Mutating a nanobody against a Thermoprotei endonuclease

Target endonuclease: MVAGLLVEDLAEGLLVRLGYVIKERRKKIVFEGVEVAEIDYLAEKEGEKYIVEVKAGRISVNDVRQVYTNSVLVNARPMIIARGYSNASAKVTAEKLGVEVLILDEYLEIVSIDELSAILESVVLSTLSKLLLAGSSLPENIDEEALSAIASSKTYEELKAKLKNPNKIISEFRKLGVFTLSGDFNVLRVQAEIALQKLRLFKIEKRLKEMEEKIS

Starting nanobody: QVQLVESGGGLVQAGGSLRLSCAASGYTDGILIVGWFRQAPGKEREGVAAMYIYDDKPLYADSVKGRFTISRDKGKNTVYLQMDSLKPEDTATYYCAALYKDSDGKPRKQWGQGTQVTVSS

A model of the two together, with the target as the first chain:
């Protein structure tokens, strides 16, 4: 199963390859000035506006009705990209309300090798870009010892021996931008190493600047 | 096609409570969202709370979070706004509004007539 971030990248790539032009991402939906929802994409194809929701799994009747209601608010055509339907009622509801549903797994079975290669390249580049952004704007007072502990541990169990509250620290580091990708511990470890190296380089550069000022 | 009638407004002391009702009639099968709005004299109308009808998902403005509760009675086609811990700045005319698809499938918005809420110090 592809991680949630990867599913969104696949969905965006498919939209572009199907001829949709992405106009907005994470568009807020309002009703008479009240924010009621946020949709994944506003897109256009052949002069028609679409709102697009991406679901990592199977969709319910409520998922279908939600996107339909939001489409009315925006005056756009409703679309969902998903892995399937939770039940027959969800499928019937989508058909009745005119909600276009793209089943990602079924669509990937019929794409050409060239189309699949382009989608995979887009996904790989997006994932690498997110990984390289780990730790781009960290506060100087971040717990460097904790960051080093994550980067140097081979398993989550080894990390538990080094840190008192590892889940809390991981959560806080995610808020700070250390972790830009979800995944198993190896994915967290790589991101922690990248962030740690950026922090150390920043500190070295700062010290060199201070030394230059003193000898001038 | 849809008519909305607010009720339950009145005068209340600060710290008190009121419950507003928005009764819908006519072609109600197409209602998608119902919201509460308010307008104080000399101010622009602002959103207070809203509810998606399909799952009763509530939404609130920050100024009323924790004090106001939107709910509904499916059997009566009525949406309620329970207002607790009222403050003088809550004084306004309160309106309900609905987004709905009419019997011809066209999107429509309908406003109620408003009900006055006055909170005294």
């Amino acid at each position: 199963m592809v991680a949630g971030l990867l599913v969104e990248d696949l969905a965006e790539g498919l939209l572009v390859r199907l001829g949709y032009v992405i106009k907005e991402r994470r568009k807020k939906i309002v009703f008479e000035g009240v924010e009621v929802a946020e949709i994944d994409y506003l897109a256009e194809k052949e002069g028609e506006k679409y709102i697009v929701e991406v679901k990592a799994g199977r969709i319910s009747v409520n998922d279908v009705r939600q996107v339909y209601t939001n489409s009315v608010l925006v005056n756009a055509r409703p679309m969902i990209i998903a892995r399937g339907y939770s039940n027959a009622s969800a499928k019937v509801t989508a058909e009745k309300l005119g909600v276009e549903v793209l089943i990602l797994d079924e669509y990937l079975e019929i794409v050409s090798i060239d189309e699949l290669s382009a989608i995979l390249e887009s996904v790989v580049l997006s994932t690498l870009s997110k990984l390289l952004l780990a730790g781009s704007s960290l506060p100087e007072n971040i717990d460097e010892e904790a960051l080093s502990a994550i980067a140097s541990s081979k398993t989550y169990e080894e990390l538990k021996a080094k840190l008192k509250n590892p889940n809390k620290i991981i959560s806080e580091f995610r808020k700070l931008g250390v972790f830009t990708l979800s995944g198993d511990f190896n994915v967290l470890r790589v991101q922690a190493e990248i962030a740690l190296q950026k922090l150390r380089l920043f500190k070295i550069e700062k010290r060199l600047k201070e030394m230059e000022e003193k000898i001038s | 096609q849809v008519q909305l009638v607010e009720s339950g407004g009145g005068l209340v002391q600060a710290g008190g409570s009121l419950r507003l009702s928005c009764a819908a009639s006519g072609y109600t099968d197409g209602i998608l969202i119902v919201g509460w709005f308010r307008q104080a004299p000399g101010k622009e109308r602002e959103g207070v709370a809203a509810m998606y009808i399909y799952d009763d998902k509530p939404l609130y403005a920050d100024s009323v979070k924790g004090r106001f509760t939107i709910s509904r009675d499916k059997g009566k086609n009525t949406v309620y706004l329970q207002m607790d811990s009222l403050k003088p700045e809550d004084t306004a005319t309160y309106y309900c509004a609905a987004l709905y698809k009419d019997s011809d499938g066209k999107p429509r918005k309908q406003w109620g007539q408003g009900t006055q809420v006055t909170v005294s110090s």

The target site combined a strand-and-loop segment (F31, E32, V34 to A37) with a helical face (N62, R65, Q66, Y68, T69, N70, V72, L73). At the start, the binder's CDR2 lay against target V36 and the polar part of that face, CDR1 and CDR3 covered the hydrophobic patch of target F31, V72 and L73, and the framework met the region around target E32.

Every structure and binding outcome here was a computational estimate, and none was measured. Numbering is sequential along each chain, not by an antibody scheme. All mutations were in the binder, and each step started from the best design so far, the parent.

Step 1 altered the binder by Y to L at position 52 and K to Y at position 57. Its predicted grip loosened, and no reliable pose emerged. Binder Y52 had packed against target V36 and T69 and hydrogen-bonded to target N70 and the V36 backbone, while binder K57 only grazed target Q66. A leucine side chain cannot make those bonds, but either mutation could have been responsible.

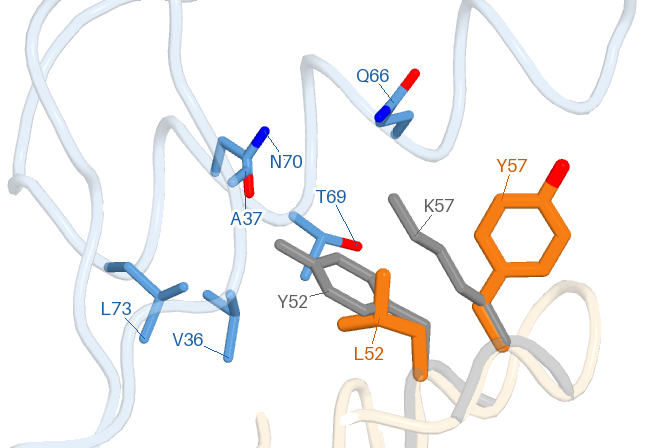
Y52L and K57Y on the parent's pose near target V36, Q66, T69 and N70, with old side chains gray, new ones orange and target residues blue. Here and below, any dashes link polar atoms that lie close in one sampled model; some don't hold up in repeat predictions, and the text doesn't count them.

Step 2, K to M at position 57 with A to L at position 98, read as a predicted loss for binding. The old side chains had only brushed target Q66 and F31, respectively. The variant could not be placed with confidence, and such slight contacts did not explain why.

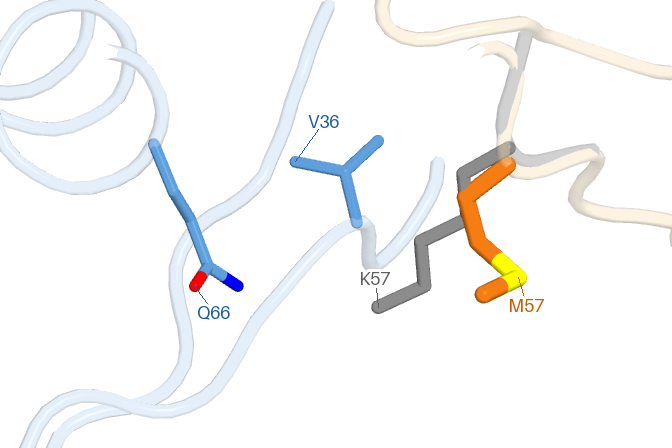
K57M on the parent's pose, near target V36 and Q66.

Step 3, Y to F at position 54, was logged as far better than the parent in predicted binding. This CDR2 ring still lay against target N62, R65 and Q66, and binder Y52 gained packing against target Q66. The ring apparently sufficed, and the hydroxyl may have been costly to bury. This variant became the parent.

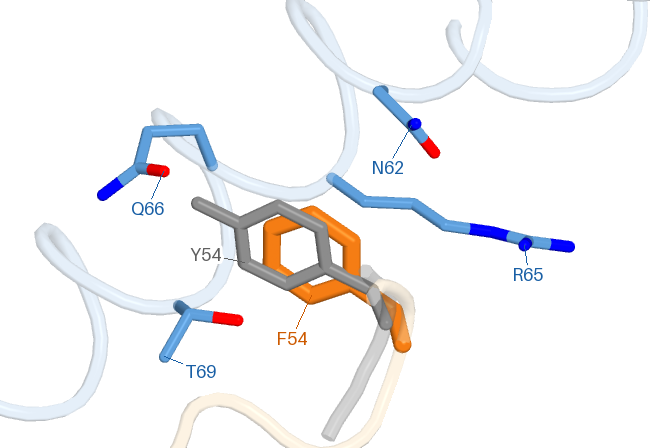
Y54F beside target N62, R65 and Q66.

Under step 4, L to I at position 99, the modelled interaction was disfavoured. This CDR3 residue kept target F31 and L73 but lost V72, although binder I33 picked up target V36. Branching nearer the backbone probably suited the patch less well.

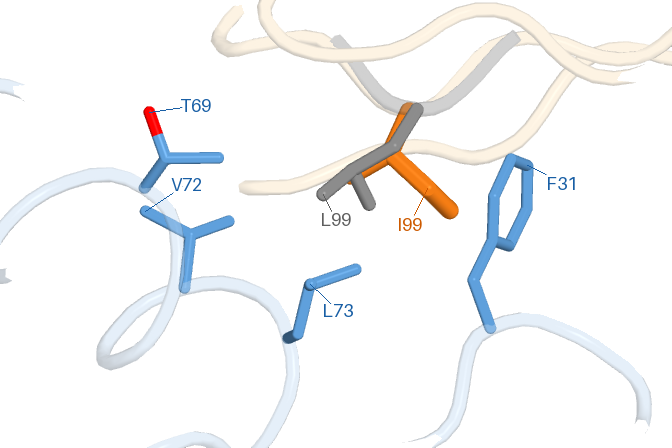
L99I beside target F31, V72 and L73.

In step 5, F to Q at position 54, predicted recognition was far poorer. The ring had rested on target N62, R65 and Q66, and without it there was no dependable pose. Although polar, those residues seemed to prefer a flat aromatic face to a flexible amide.

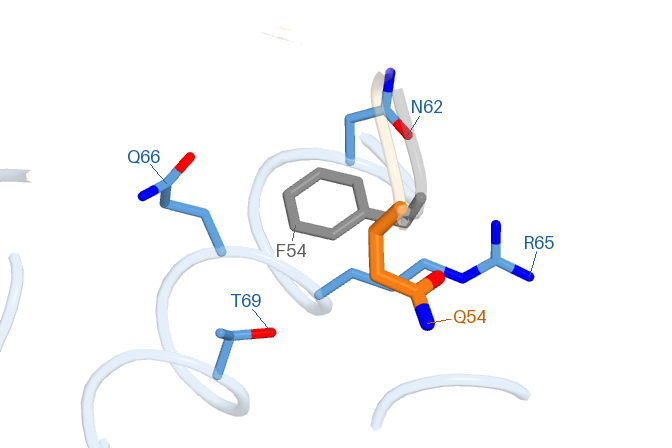
F54Q on the parent's pose, near target N62, R65 and Q66.

Step 6 introduced I to Y at position 33 and A to D at position 50. The computed grip loosened greatly, leaving the pose uncertain. Binder I33, in CDR1, had sat against target F31, T69 and L73, and binder A50 just reached target V36. Crowding by tyrosine or a charge beside hydrophobic surface could each have hurt.

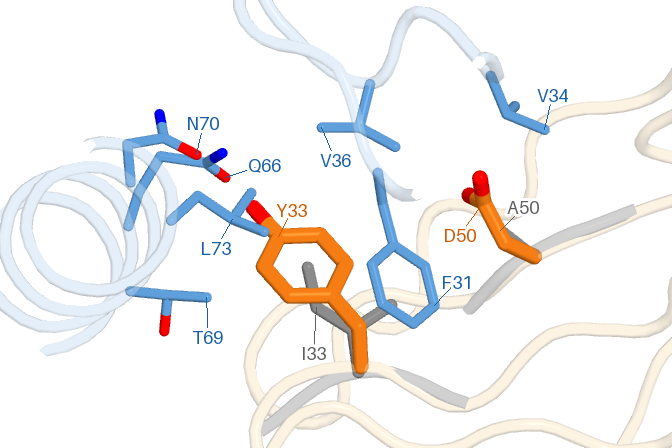
I33Y and A50D on the parent's pose, near target F31, V36, T69 and L73.

Step 7, L to I at both positions 32 and 59, amounted to a large predicted loss. Binder L32 had contacted target Y68 and V72, and binder L59 had contacted target V36. No convincing pose remained. Since both positions stayed hydrophobic, shape probably mattered at one or both.

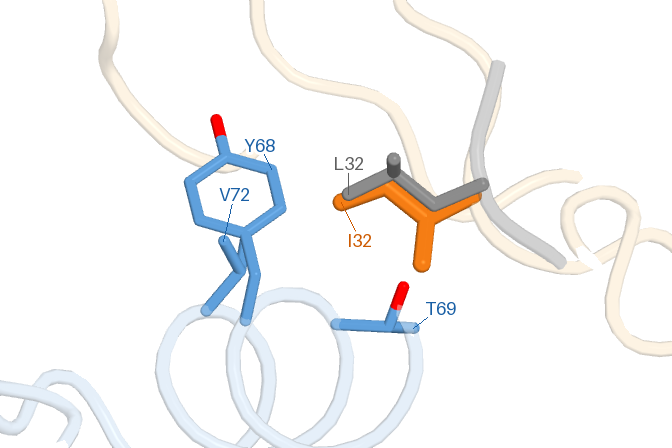
L32I on the parent's pose, near target Y68, T69 and V72.

Step 8, L to R at both positions 59 and 99, was computed to be worse than the parent. Both arginines kept the leucines' partners. Binder R59 added target E35 and a hydrogen bond to the target V36 backbone, and binder R99 bonded to the target V72 backbone. However, binder Y52 lost its own bond to target V36, and binder K101 left target V72. The new bonds apparently did not repay those losses and the cost of placing charges on hydrophobic surface.

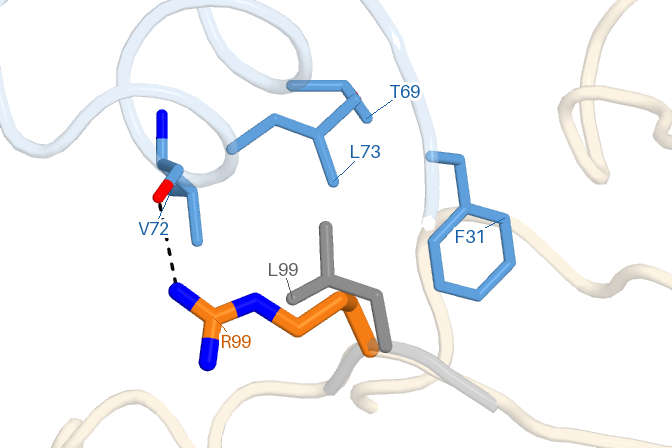
L99R beside target F31, V72 and L73.

Under step 9, D to S at position 29 and P to A at position 58, the predicted interaction was favoured. Neither position, in CDR1 and CDR2 respectively, touched the target consistently before or after, but binder A50 now packed against target V34. An indirect adjustment of the loops was plausible, though neither mutation could be credited alone. Both were carried forward.

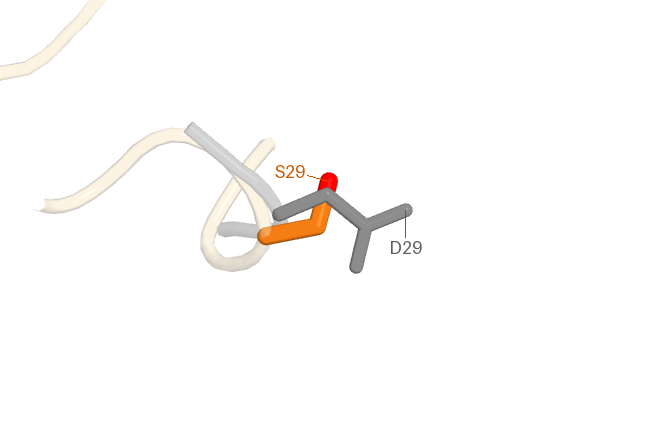
D29S, with no target residue near enough to draw.

In step 10, Y to M at position 52 and F to L at position 54, modelled recognition was far poorer, with no trustworthy pose. In the parent, binder Y52 hydrogen-bonded to target Q66, N70 and the V36 backbone, while binder F54 covered target N62, R65 and Q66. Both rings went at once, so their contributions could not be separated.

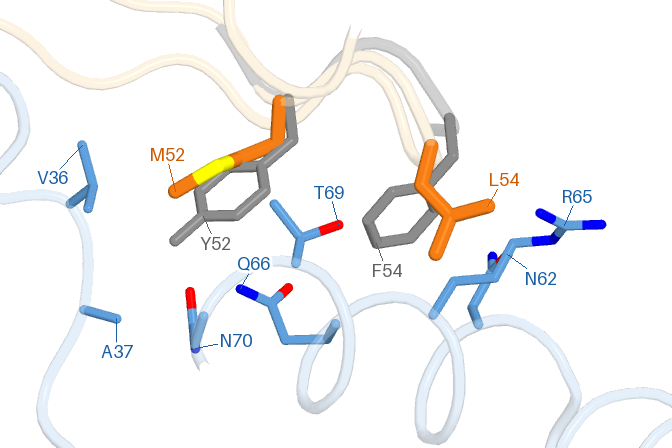
Y52M and F54L on the parent's pose, near target V36, N62, R65, Q66 and N70.

Step 11 changed D to L at position 55, and the predicted grip loosened sharply. The CDR2 aspartate had only skimmed target N62. Leucine packed against target N62 and Q66, but binder F54 lost its contact with N62. A hydrophobic group on this polar surface may have disturbed the neighbouring ring.

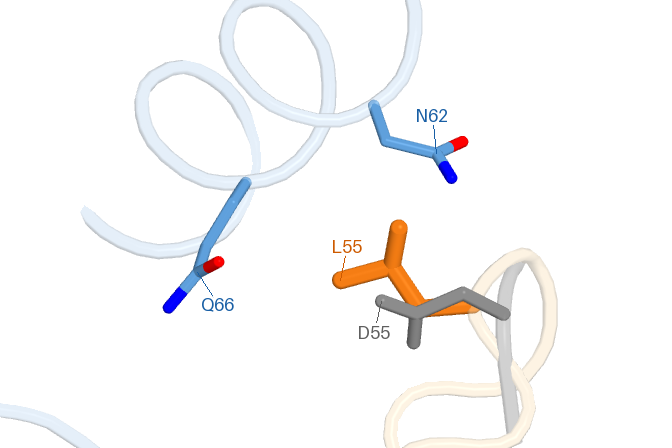
D55L beside target N62 and Q66.

Step 12, Y to V at position 52 with F to M at position 54, came out as a large loss for computed binding. The variant had no reliable placement. It lacked both the tyrosine that had bonded to target V36, Q66 and N70 and the ring that had covered target N62, R65 and Q66, again consistent with an aromatic preference at binder position 54.

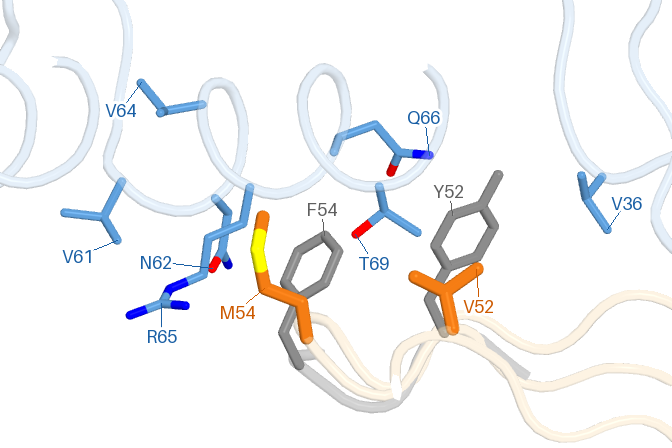
Y52V and F54M on the parent's pose, near target V36, N62, R65 and Q66.

Step 13, L to F at position 99, was logged as worse than the parent in predicted binding. Phenylalanine reached the same target residues, F31, V72 and L73. Elsewhere, binder A50 lost target V34 and binder K109 gained packing against target E32. The larger side chain may have shifted the binder's seating.

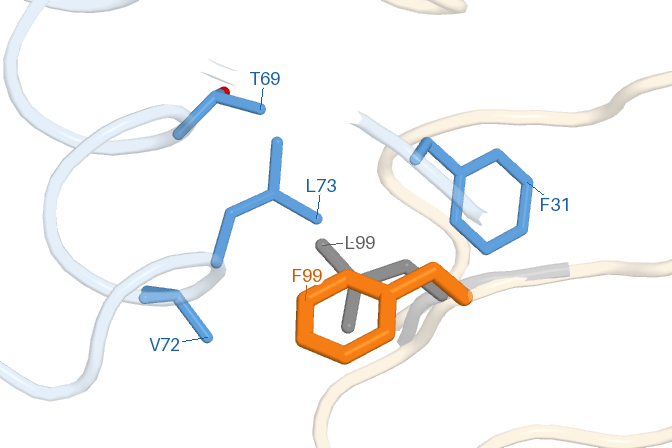
L99F beside target F31, V72 and L73.

Under step 14, A to V at position 50 and Y to V at position 52, the modelled interaction was essentially unaffected. Binder V50 kept target V34, binder V52 made no lasting contact, and binder K109 gained target F31. The tyrosine's hydrogen bonds were thus dispensable in this pairing, perhaps through compensation by V50. That pointed toward position 54 as a cause in step 12, without proving it. The parent was retained.

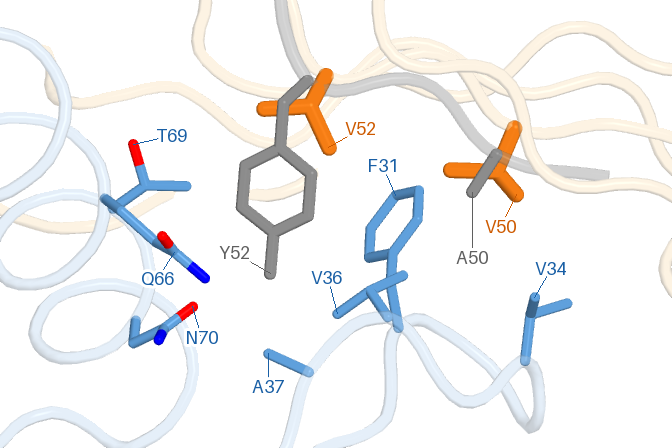
Y52V and A50V near target V34, V36, Q66 and N70.

In step 15, D to W at position 55 and K to R at position 101, predicted recognition was far poorer and the pose was unresolved. Binder D55 had lain at the edge of target N62, and binder K101, in CDR3, against target V72. Hydrophobic bulk at position 55 was a suspect, as in step 11, but the arginine could also have contributed.

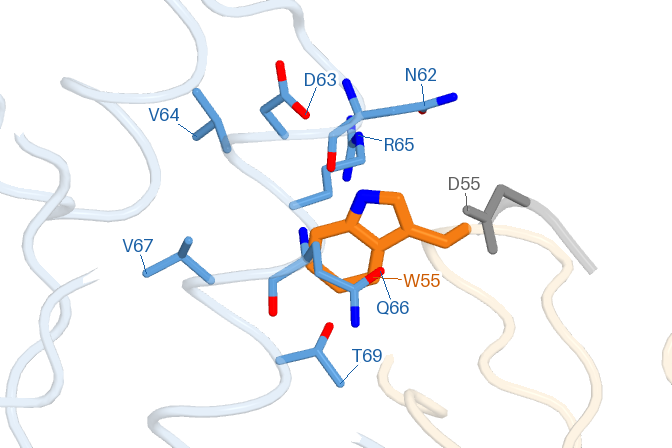
D55W on the parent's pose, near target N62, R65 and Q66.

Step 16 altered the binder by G to M at position 35. Its expected grip weakened greatly, and no credible pose was found. This CDR1 glycine had lightly touched target F31, so there was probably little room for a long side chain.

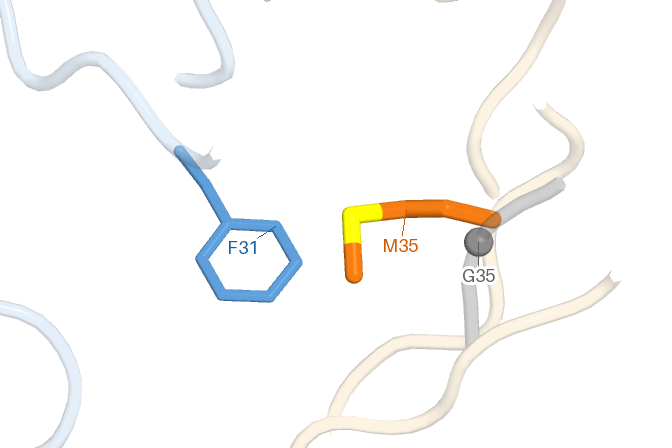
G35M beside target F31.

Step 17, D to N at position 55 with D to S at position 104, read as a gain for predicted binding. Binder N55 hydrogen-bonded to target N62, which aspartate had only grazed, while CDR3 position 104 still had no steady contact. Binder K109 gained target F31, and binder I33 lost target L73. The new bond was a plausible cause, though the mutations were not tested separately. Both were kept.

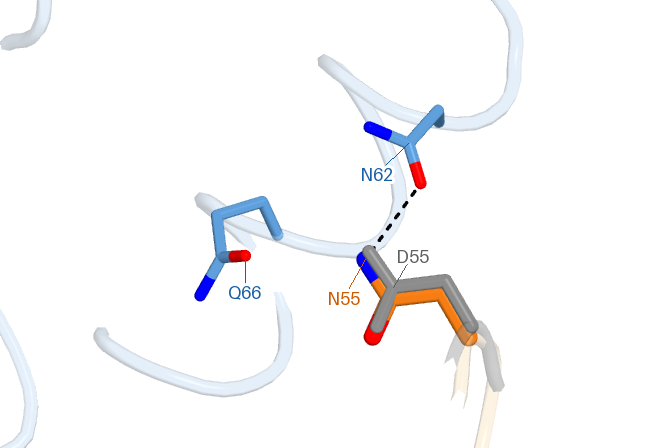
D55N beside target N62 and Q66.

The step 17 design was the best overall, with a confidently modelled interface and far better predicted binding than the start. It carried D to S at positions 29 and 104, Y to F at position 54, D to N at position 55 and P to A at position 58.

Final nanobody: QVQLVESGGGLVQAGGSLRLSCAASGYTSGILIVGWFRQAPGKEREGVAAMYIFNDKALYADSVKGRFTISRDKGKNTVYLQMDSLKPEDTATYYCAALYKDSSGKPRKQWGQGTQVTVSS

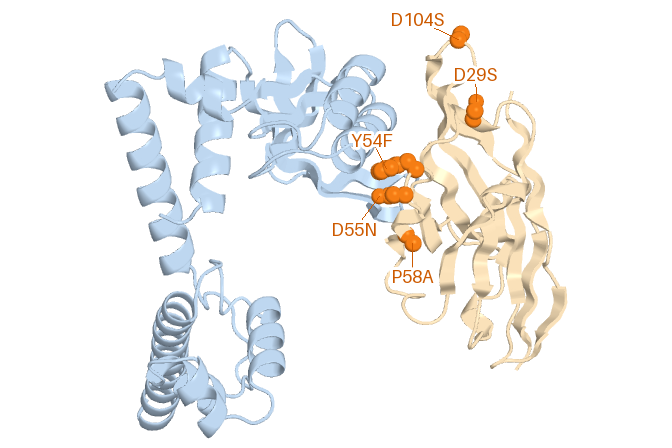
The final complex, with the target pale blue, the binder pale orange and side chains that differ from the start as orange spheres.

Against the target's polar helical surface, the predictions favoured phenylalanine at binder position 54, lying on target N62, R65 and Q66. This was the only gain traced to a single mutation. Beside it, they appeared to favour a small neutral hydrogen-bonding residue at position 55. Binder Y52 bridged the target's strand and helix, although valine was tolerated there when paired with valine at position 50.

Against target F31, V72 and L73, leucine was the best residue tried at binder position 99. The remaining modelled interface rested on hydrophobic binder residues L32, I33, F37, A50 and L59, with binder K101 against target Y68 and V72, and binder W111 and the salt-bridging K109 at target E32. Binder F37, K109 and W111 were never varied.

The predictions argued against losing the ring at binder position 54, adding hydrophobic bulk at 55 or putting a long side chain at 35. Paired mutations also cautioned against new charges on hydrophobic surface and swapping interface leucines for isoleucine. Preserving the fit of neighbouring residues seemed to count for more than adding contacts.